Recognition of a NifU N-terminal domain by a helical minibinder

The surface covered by the binder comprised the target's largely nonpolar N-terminal segment and first helix, together with neighboring cysteine-bearing loops and a few charged side chains. The target was the NifU N-terminal domain-containing protein of the NIF iron-sulfur cluster assembly system, from an unclassified Bacteroides.

Target sequence: MVTIRKILKDCGYSDKAIAYYINRVNVGVIDKPTIQHAITGPCGDTIEYYFIIESNVIREVKFLAIGCPGIYSSGSALTTMILGKTPEQAIRLHVEDIVDFLEGVPEMKMECVVLAKKGMDEALVNL

Starting binder, 75 residues: SPDFEEEFFRLAMDPANLRRLKRFIREHGASLAELERLFKKVVDQGDLEGLKNLIDFGVIYDIEMIDALEERFNQ

Predicted structure:
């Protein structure tokens, strides 16, 4: 029997990355967000963030994406990591922190992690 | 369109062309129904490696469509 979990495991994704991808953690939109920002990468992958920021705290965060499982799992990881933090704290995260949170990503998907981080930084630096 | 389908499979046959395939689909504005039909043909051919590559490169990104293709592959 072929399953999406087995397919993604064969592609080199960790169990944690697969779970975040399949469950679409934090995928969605926010009506009337404080910030809405999208970035498109060289390969055409797109990620769009929605924030509610109140009293310098990220109160809500959601994202949409078009692309590979790597961009989805990266967005899910990053949005989970930054909820409840200040924008300054979120910007100080490194790409390697996201990789560690996901317990590894395929080498070929590092550009997805970089894109997710860059898009978030762009959104938050414009505060 | 027959030209779109022919080019889709030509690009999909070689993993090196999957980024090009992704741009080709976006620029043509193929309907969801046309894409689903082509993805079903990949599945009906028993091409597990092709299905894996289409998902991993983000050509197929919609989870509900992925779930349906998974079910179809196993029938």
């Amino acid at each position: 029997m072929v399953t999406i979990r087995k397919i993604l495991k064969d592609c080199g994704y960790s169990d944690k990355a697969i779970a975040y991808y399949i469950n679409r953690v934090n995928v969605g939109v926010i009506d009337k967000p404080t910030i809405q920002h999208a970035i498109t990468g060289p390969c055409g992958d797109t990620i769009e963030y929605y924030f509610i920021i109140e009293s310098n705290v990220i109160r809500e965060v959601k994202f949409l994406a078009i692309g590979c499982p790597g961009i989805y799992s990266s967005g899910s990881a990053l949005t989970t990591m930054i909820l409840g933090k200040t924008p300054e704290q979120a910007i100080r995260l490194h790409v390697e922190d996201i990789v560690d949170f996901l317990e590894g990503v395929p080498e070929m998907k590092m550009e997805c992690v970089v894109l997710a981080k860059k898009g978030m930084d762009e959104a938050l630096v414009n505060l | 369109s027959p030209d779109f389908e022919e080019e889709f499979f030509r690009l999909a046959m070689d993993p090196a062309n999957l980024r090009r395939l992704k741009r080709f689909i976006r620029e043509h504005g193929a309907s969801l129904a046309e894409l689903e039909r082509l993805f079903k043909k990949v599945v009906d051919q028993g091409d597990l490696e092709g299905l894996k590559n289409l998902i991993d490169f983000g050509v197929i990104y919609d989870i509900e469509m992925i779930d349906a293709l998974e079910e179809r592959f196993n029938q």

All structures and binding changes came from a computational model that assessed predicted interfaces, and none was measured. Each mutant was made from the baseline, the best design up to that point, and compared with it. All edits were in the binder.

Mutant 1. I55→W and Y61→W replaced a helix 4 residue that grazed target I4, L8, C68 and P69, and a loop residue resting on target I66. The pair gave a far worse predicted binder. No reliable binding arrangement emerged, perhaps because one or both indole rings lacked room.

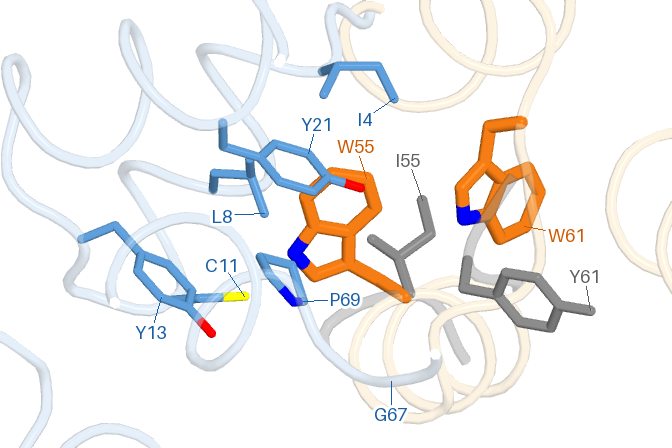
I55→W and Y61→W laid onto the earlier pose near target I4, L8, Y21 and P69, with old side chains gray, new ones orange and target residues blue. These views use one predicted model apiece and draw its polar contacts as dashes; a bond that most other predictions lack is treated as absent in the text.

Mutant 2. E70→I removed a helix 5 glutamate that lay against target T3 and I4 and hydrogen-bonded to the I4 backbone. Predicted binding improved, and this mutant became the baseline. Isoleucine kept both neighbors and reached target I7. Covering this nonpolar patch with hydrocarbon instead of a charge apparently outweighed the lost hydrogen bond.

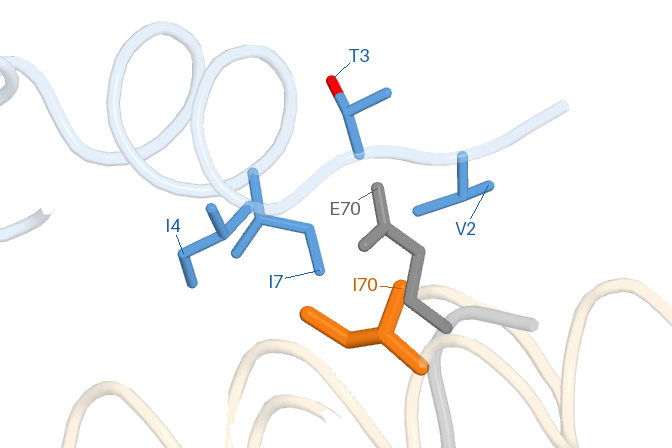
E70→I beside target V2, T3, I4 and I7.

Mutant 3. F57→L and I70→R altered a helix 4 ring that brushed target C68 and the isoleucine covering target T3, I4 and I7. The expected affinity trailed the baseline's by far. The binder could not be placed with confidence; returning a charge to the nonpolar patch was a plausible cause, though not isolated.

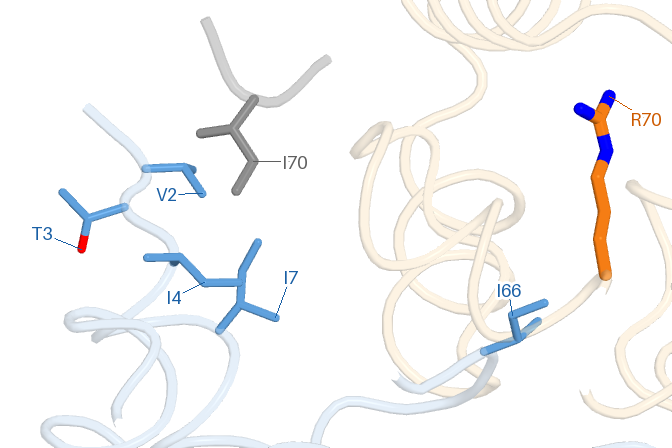
I70→R laid onto the earlier pose near target T3, I4 and I7.

Mutant 4. K22→M and R26→S changed helix 2, where the lysine formed a salt bridge with target D45 and a hydrogen bond to the C43 backbone, and the arginine bonded to the target G44 backbone. The model predicted essentially no change in binding, and the baseline stood. Methionine only skimmed C43 and serine found no stable partner. These polar links seemed dispensable, possibly because water competes well for such groups.

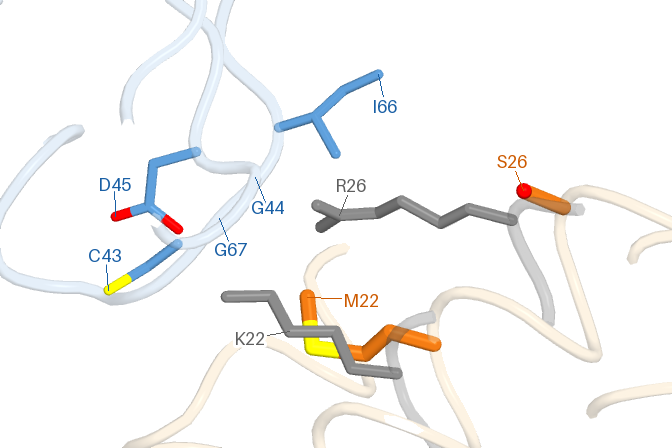
K22→M and R26→S near target C43, G44 and D45.

Mutant 5. I55→R and F73→Y replaced the isoleucine now seated against target I4, I7 and P69 and a helix 5 ring lying on target V2. Modelled binding deteriorated sharply, with no dependable pose. Burying arginine among nonpolar side chains was likely costlier than adding a hydroxyl to the ring.

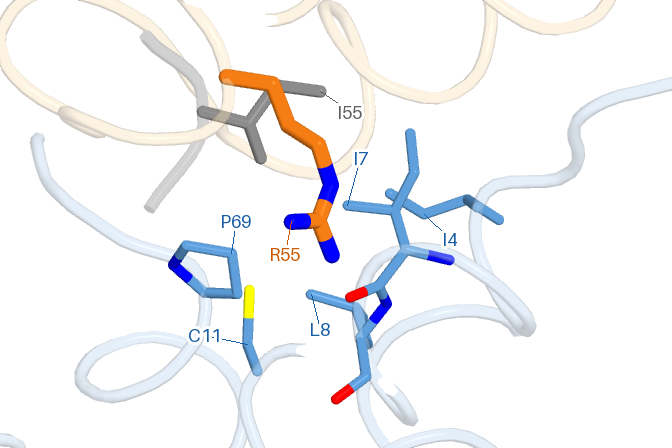
I55→R laid onto the earlier pose near target I4, I7 and P69.

Mutant 6. I55→F alone changed the residue facing target I4, I7 and P69. The predicted affinity fell below the baseline's. The ring added target L8 and Y21 to its neighbors, but binder R26 lost its bond to target G44, and binder Y61 and I63 parted from target Y72. The extra bulk may have shifted the binder, so that wider local contact brought no net gain.

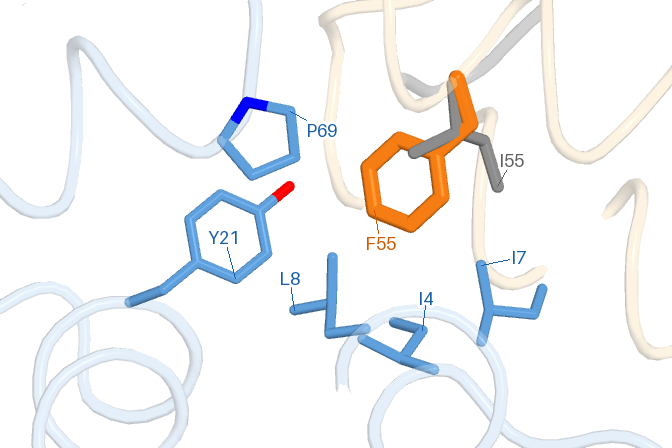
I55→F among target I4, I7, L8, Y21 and P69.

Mutant 7. K22→E and I70→F replaced the lysine paired with target D45 and the isoleucine on target T3, I4 and I7. The result was a worse binder in the model. Phenylalanine extended to target V2, while glutamate lost the salt bridge and scarcely met target C43. Since mutant 4 tolerated losing that bridge, repulsion from D45 or an ill-fitting ring seemed likelier explanations.

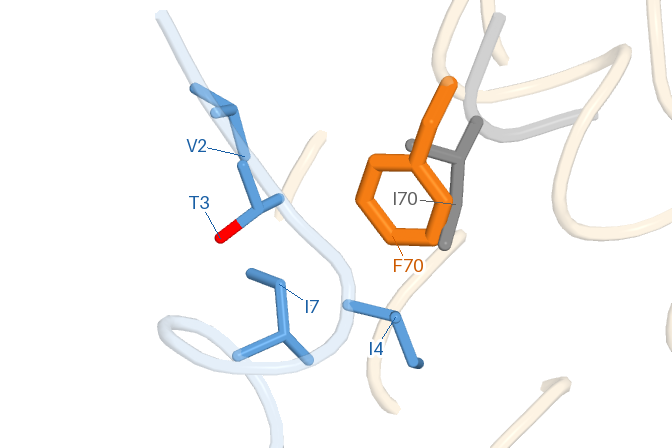
I70→F beside target V2, T3, I4 and I7.

Mutant 8. L51→I and I55→A altered a helix 4 leucine at the edge of target I7 and the isoleucine against target I4, I7 and P69. Computed binding weakened greatly, and no convincing complex formed. Alanine probably left a nonpolar hollow unfilled, although the changed branching at position 51 may have contributed.

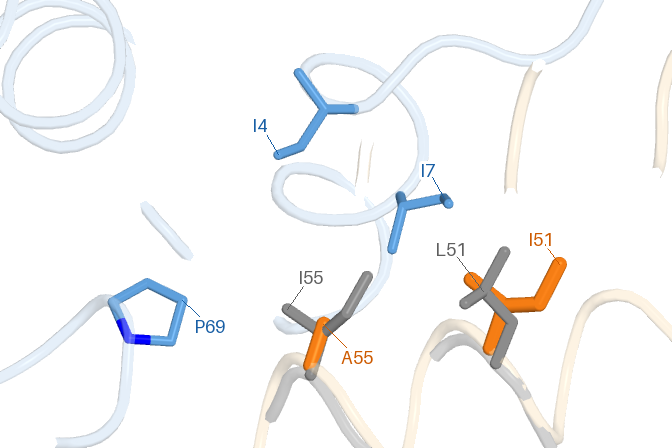
L51→I and I55→A near target I4, I7 and P69.

Mutant 9. L48→T and I55→F changed the helix 4 residues that met target V2 and target I4, I7 and P69, respectively. The affinity predicted for the pair trailed the baseline's. Threonine hardly reached V2, and phenylalanine kept I4 and I7 but not P69. Because I55→F was already unfavorable alone, the threonine's effect remained uncertain.

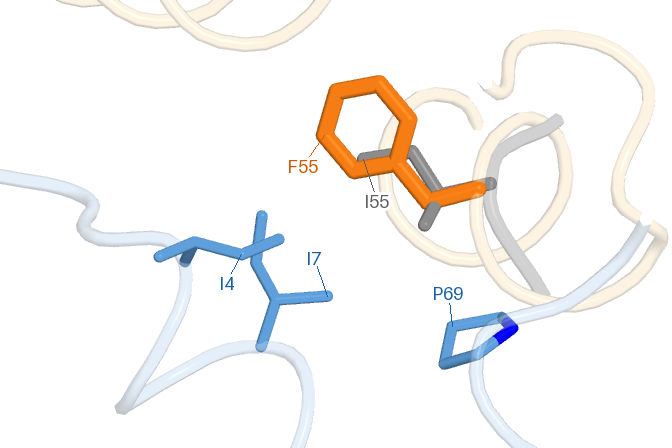
I55→F near target I4, I7 and P69.

Mutant 10. K22→M and I66→F replaced the partner of target D45 and a helix 5 residue in slight contact with target I4 and Y21. Together they made a much poorer predicted binder. Methionine merely grazed target D45 and G67; the ring settled on I4, and binder I55 left target P69. K22→M had been tolerated alongside R26→S, which pointed toward crowding by the phenylalanine.

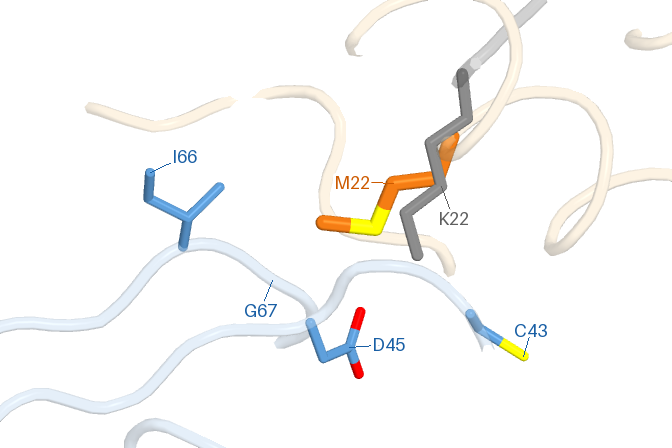
K22→M near target C43, D45 and G67.

Mutant 11. K52→L and D56→Q edited helix 4, where the lysine lay along target I7 and C11, and the aspartate touched C11 and held target K109 by a salt bridge and a backbone hydrogen bond. Predicted binding deteriorated markedly. Leucine retained only I7. Glutamine kept C11 and the backbone bond and reached target M108, but could not form the salt bridge. Losing that charge pair, or the lysine's reach, could account for the decline.

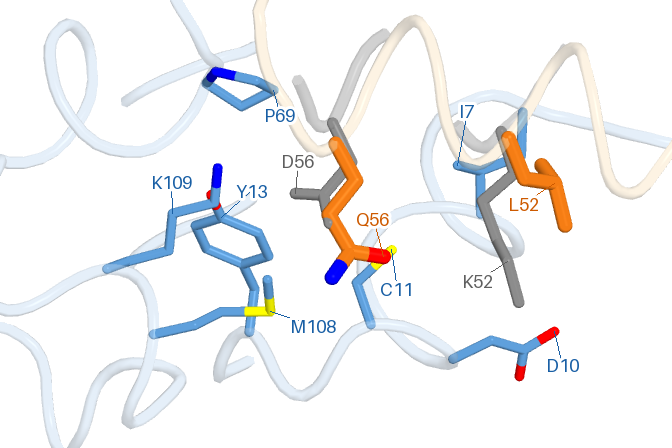
K52→L and D56→Q near target I7, C11, M108 and K109.

Mutant 12. L51→E and D56→N replaced the leucine bordering target I7 and the aspartate paired with target K109. The computed affinity lagged far behind the baseline's, and the binder's position was left uncertain. Both an acid beside a nonpolar residue and the neutralization of the partner of K109 were plausible penalties.

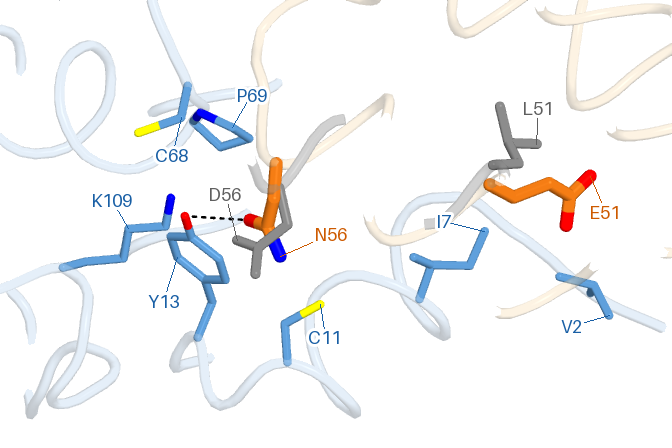
L51→E and D56→N near target I7, C11 and K109.

Mutant 13. K52→R and N74→Y changed the lysine along target I7 and C11 and a helix 5 asparagine that touched target M1 and V2 and hydrogen-bonded to the V2 backbone. The prediction was a far worse binder. Both new side chains kept the old neighbors, but the hydrogen bond vanished, as did a salt bridge between binder D67 and target R24. The small amide may have anchored the target's N-terminus, though the arginine could also have been responsible.

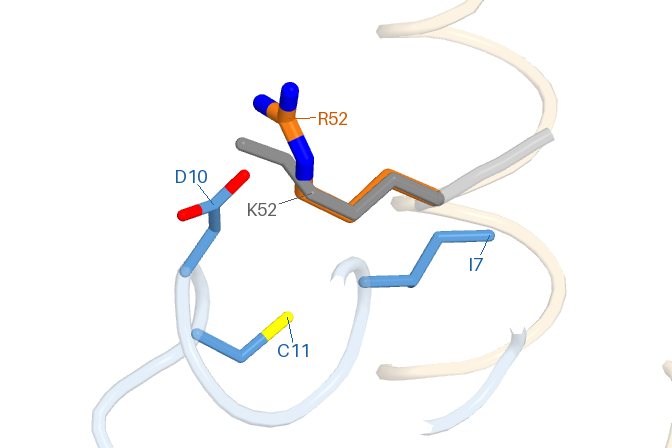
K52→R beside target I7, D10 and C11.

Mutant 14. F57→K and I63→L replaced the ring that brushed target C68 and a helix 5 residue against target Y21, R24 and Y72. Modelled binding improved, and both edits entered the baseline. Lysine lightly touched C68 and target M108, while leucine kept Y21 and R24 but not Y72. Elsewhere, binder L51 closed on target I7 and binder Y61 gained a backbone hydrogen bond with R24, while other contacts lapsed. These exchanges did not clearly explain the gain.

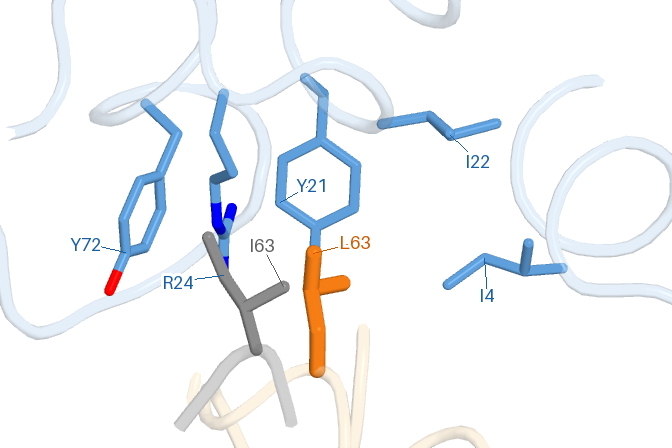
I63→L near target Y21, R24 and Y72.

Mutant 15. G58→Y altered a loop glycine that lightly touched target G67 and C68. The expected affinity fell far short of the baseline's. Tyrosine made no lasting contact with the target, and binder K52 slipped off target C11. The loop probably relied on glycine's small size or backbone freedom.

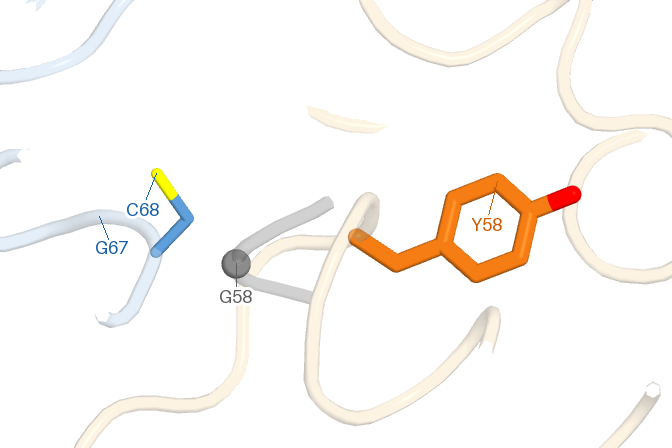
G58→Y near target G67 and C68.

Mutant 16. R26→K and I70→M replaced an arginine by then without a stable target partner and the isoleucine on target T3, I4 and I7. They yielded a worse predicted binder. Lysine likewise stayed unengaged, and methionine gained target V2 but gave up I4. The flexible, unbranched chain seemed to fit the patch less well than isoleucine.

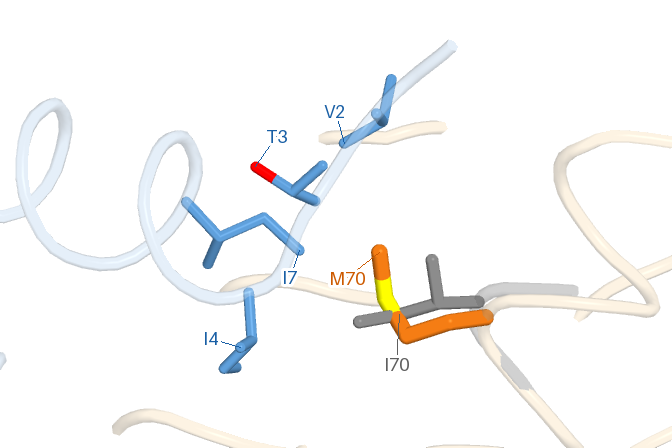
I70→M beside target V2, T3, I4 and I7.

Mutant 17. L48→Y and F73→Y changed two residues that both rested on target V2. Predicted binding improved, and both edits were kept. Binder Y48 spread across target V2, I7 and D10 and hydrogen-bonded to D10, while binder Y73 simply stayed on V2. A ring with a polar tip suited a site where nonpolar surface adjoined an acid, making Y48 the likelier contributor, although neither edit was tested alone.

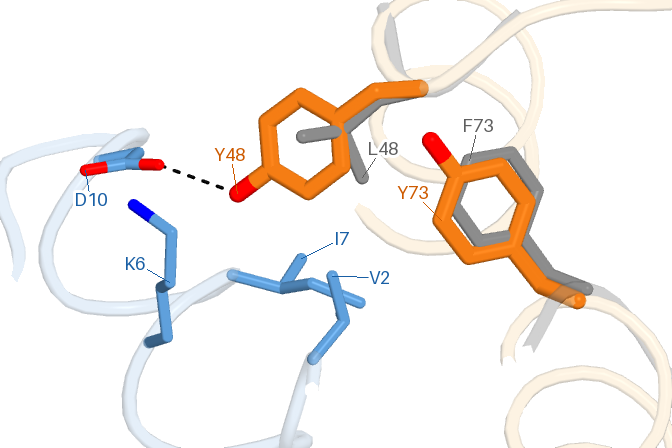
L48→Y and F73→Y near target V2, I7 and D10.

Mutant 17 was the best design overall, carrying L48→Y, F57→K, I63→L, E70→I and F73→Y. Its interface was modelled with confidence, and its predicted binding far exceeded that of the starting binder.

Final binder: SPDFEEEFFRLAMDPANLRRLKRFIREHGASLAELERLFKKVVDQGDYEGLKNLIDKGVIYDLEMIDALIERYNQ

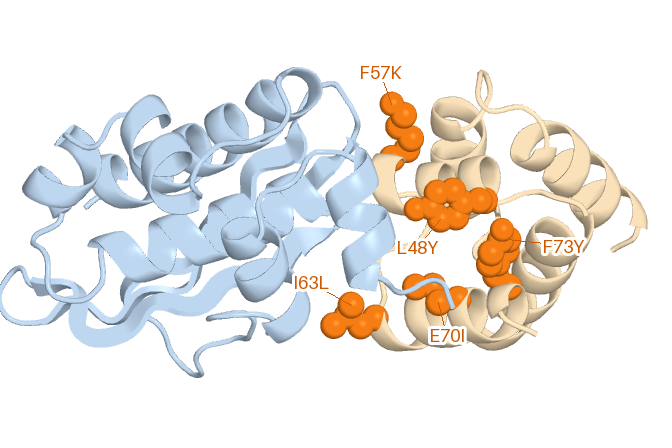
The final complex, with the target pale blue, the binder pale orange and the side chains that differ from the start as orange spheres.

The predictions favored close-fitting nonpolar coverage of target V2, I4 and I7. Isoleucine served best at binder positions 55 and 70, supported by L51, with tyrosine at 73 lying on V2 and tyrosine at 48 also reaching target D10. Nearby, binder L63 covered target Y21 and R24, and binder Y61 rested on target I66.

Around this core, the favored designs kept an acid at binder position 56 for target K109, the long chain of binder K52 along target I7 and C11, and the amide of binder N74 at the target V2 backbone, although these were tested only in paired edits. Glycine was preferred to tyrosine at 58, whereas the polar contacts of binder K22 and R26 appeared expendable. The predictions argued against charges at 51, 55 or 70, an acid facing target D45, shrinking the residue at 55, and aromatic bulk at 55, 58, 66 or 70. Only at 55 and 58 was the penalty for bulk shown by a lone edit.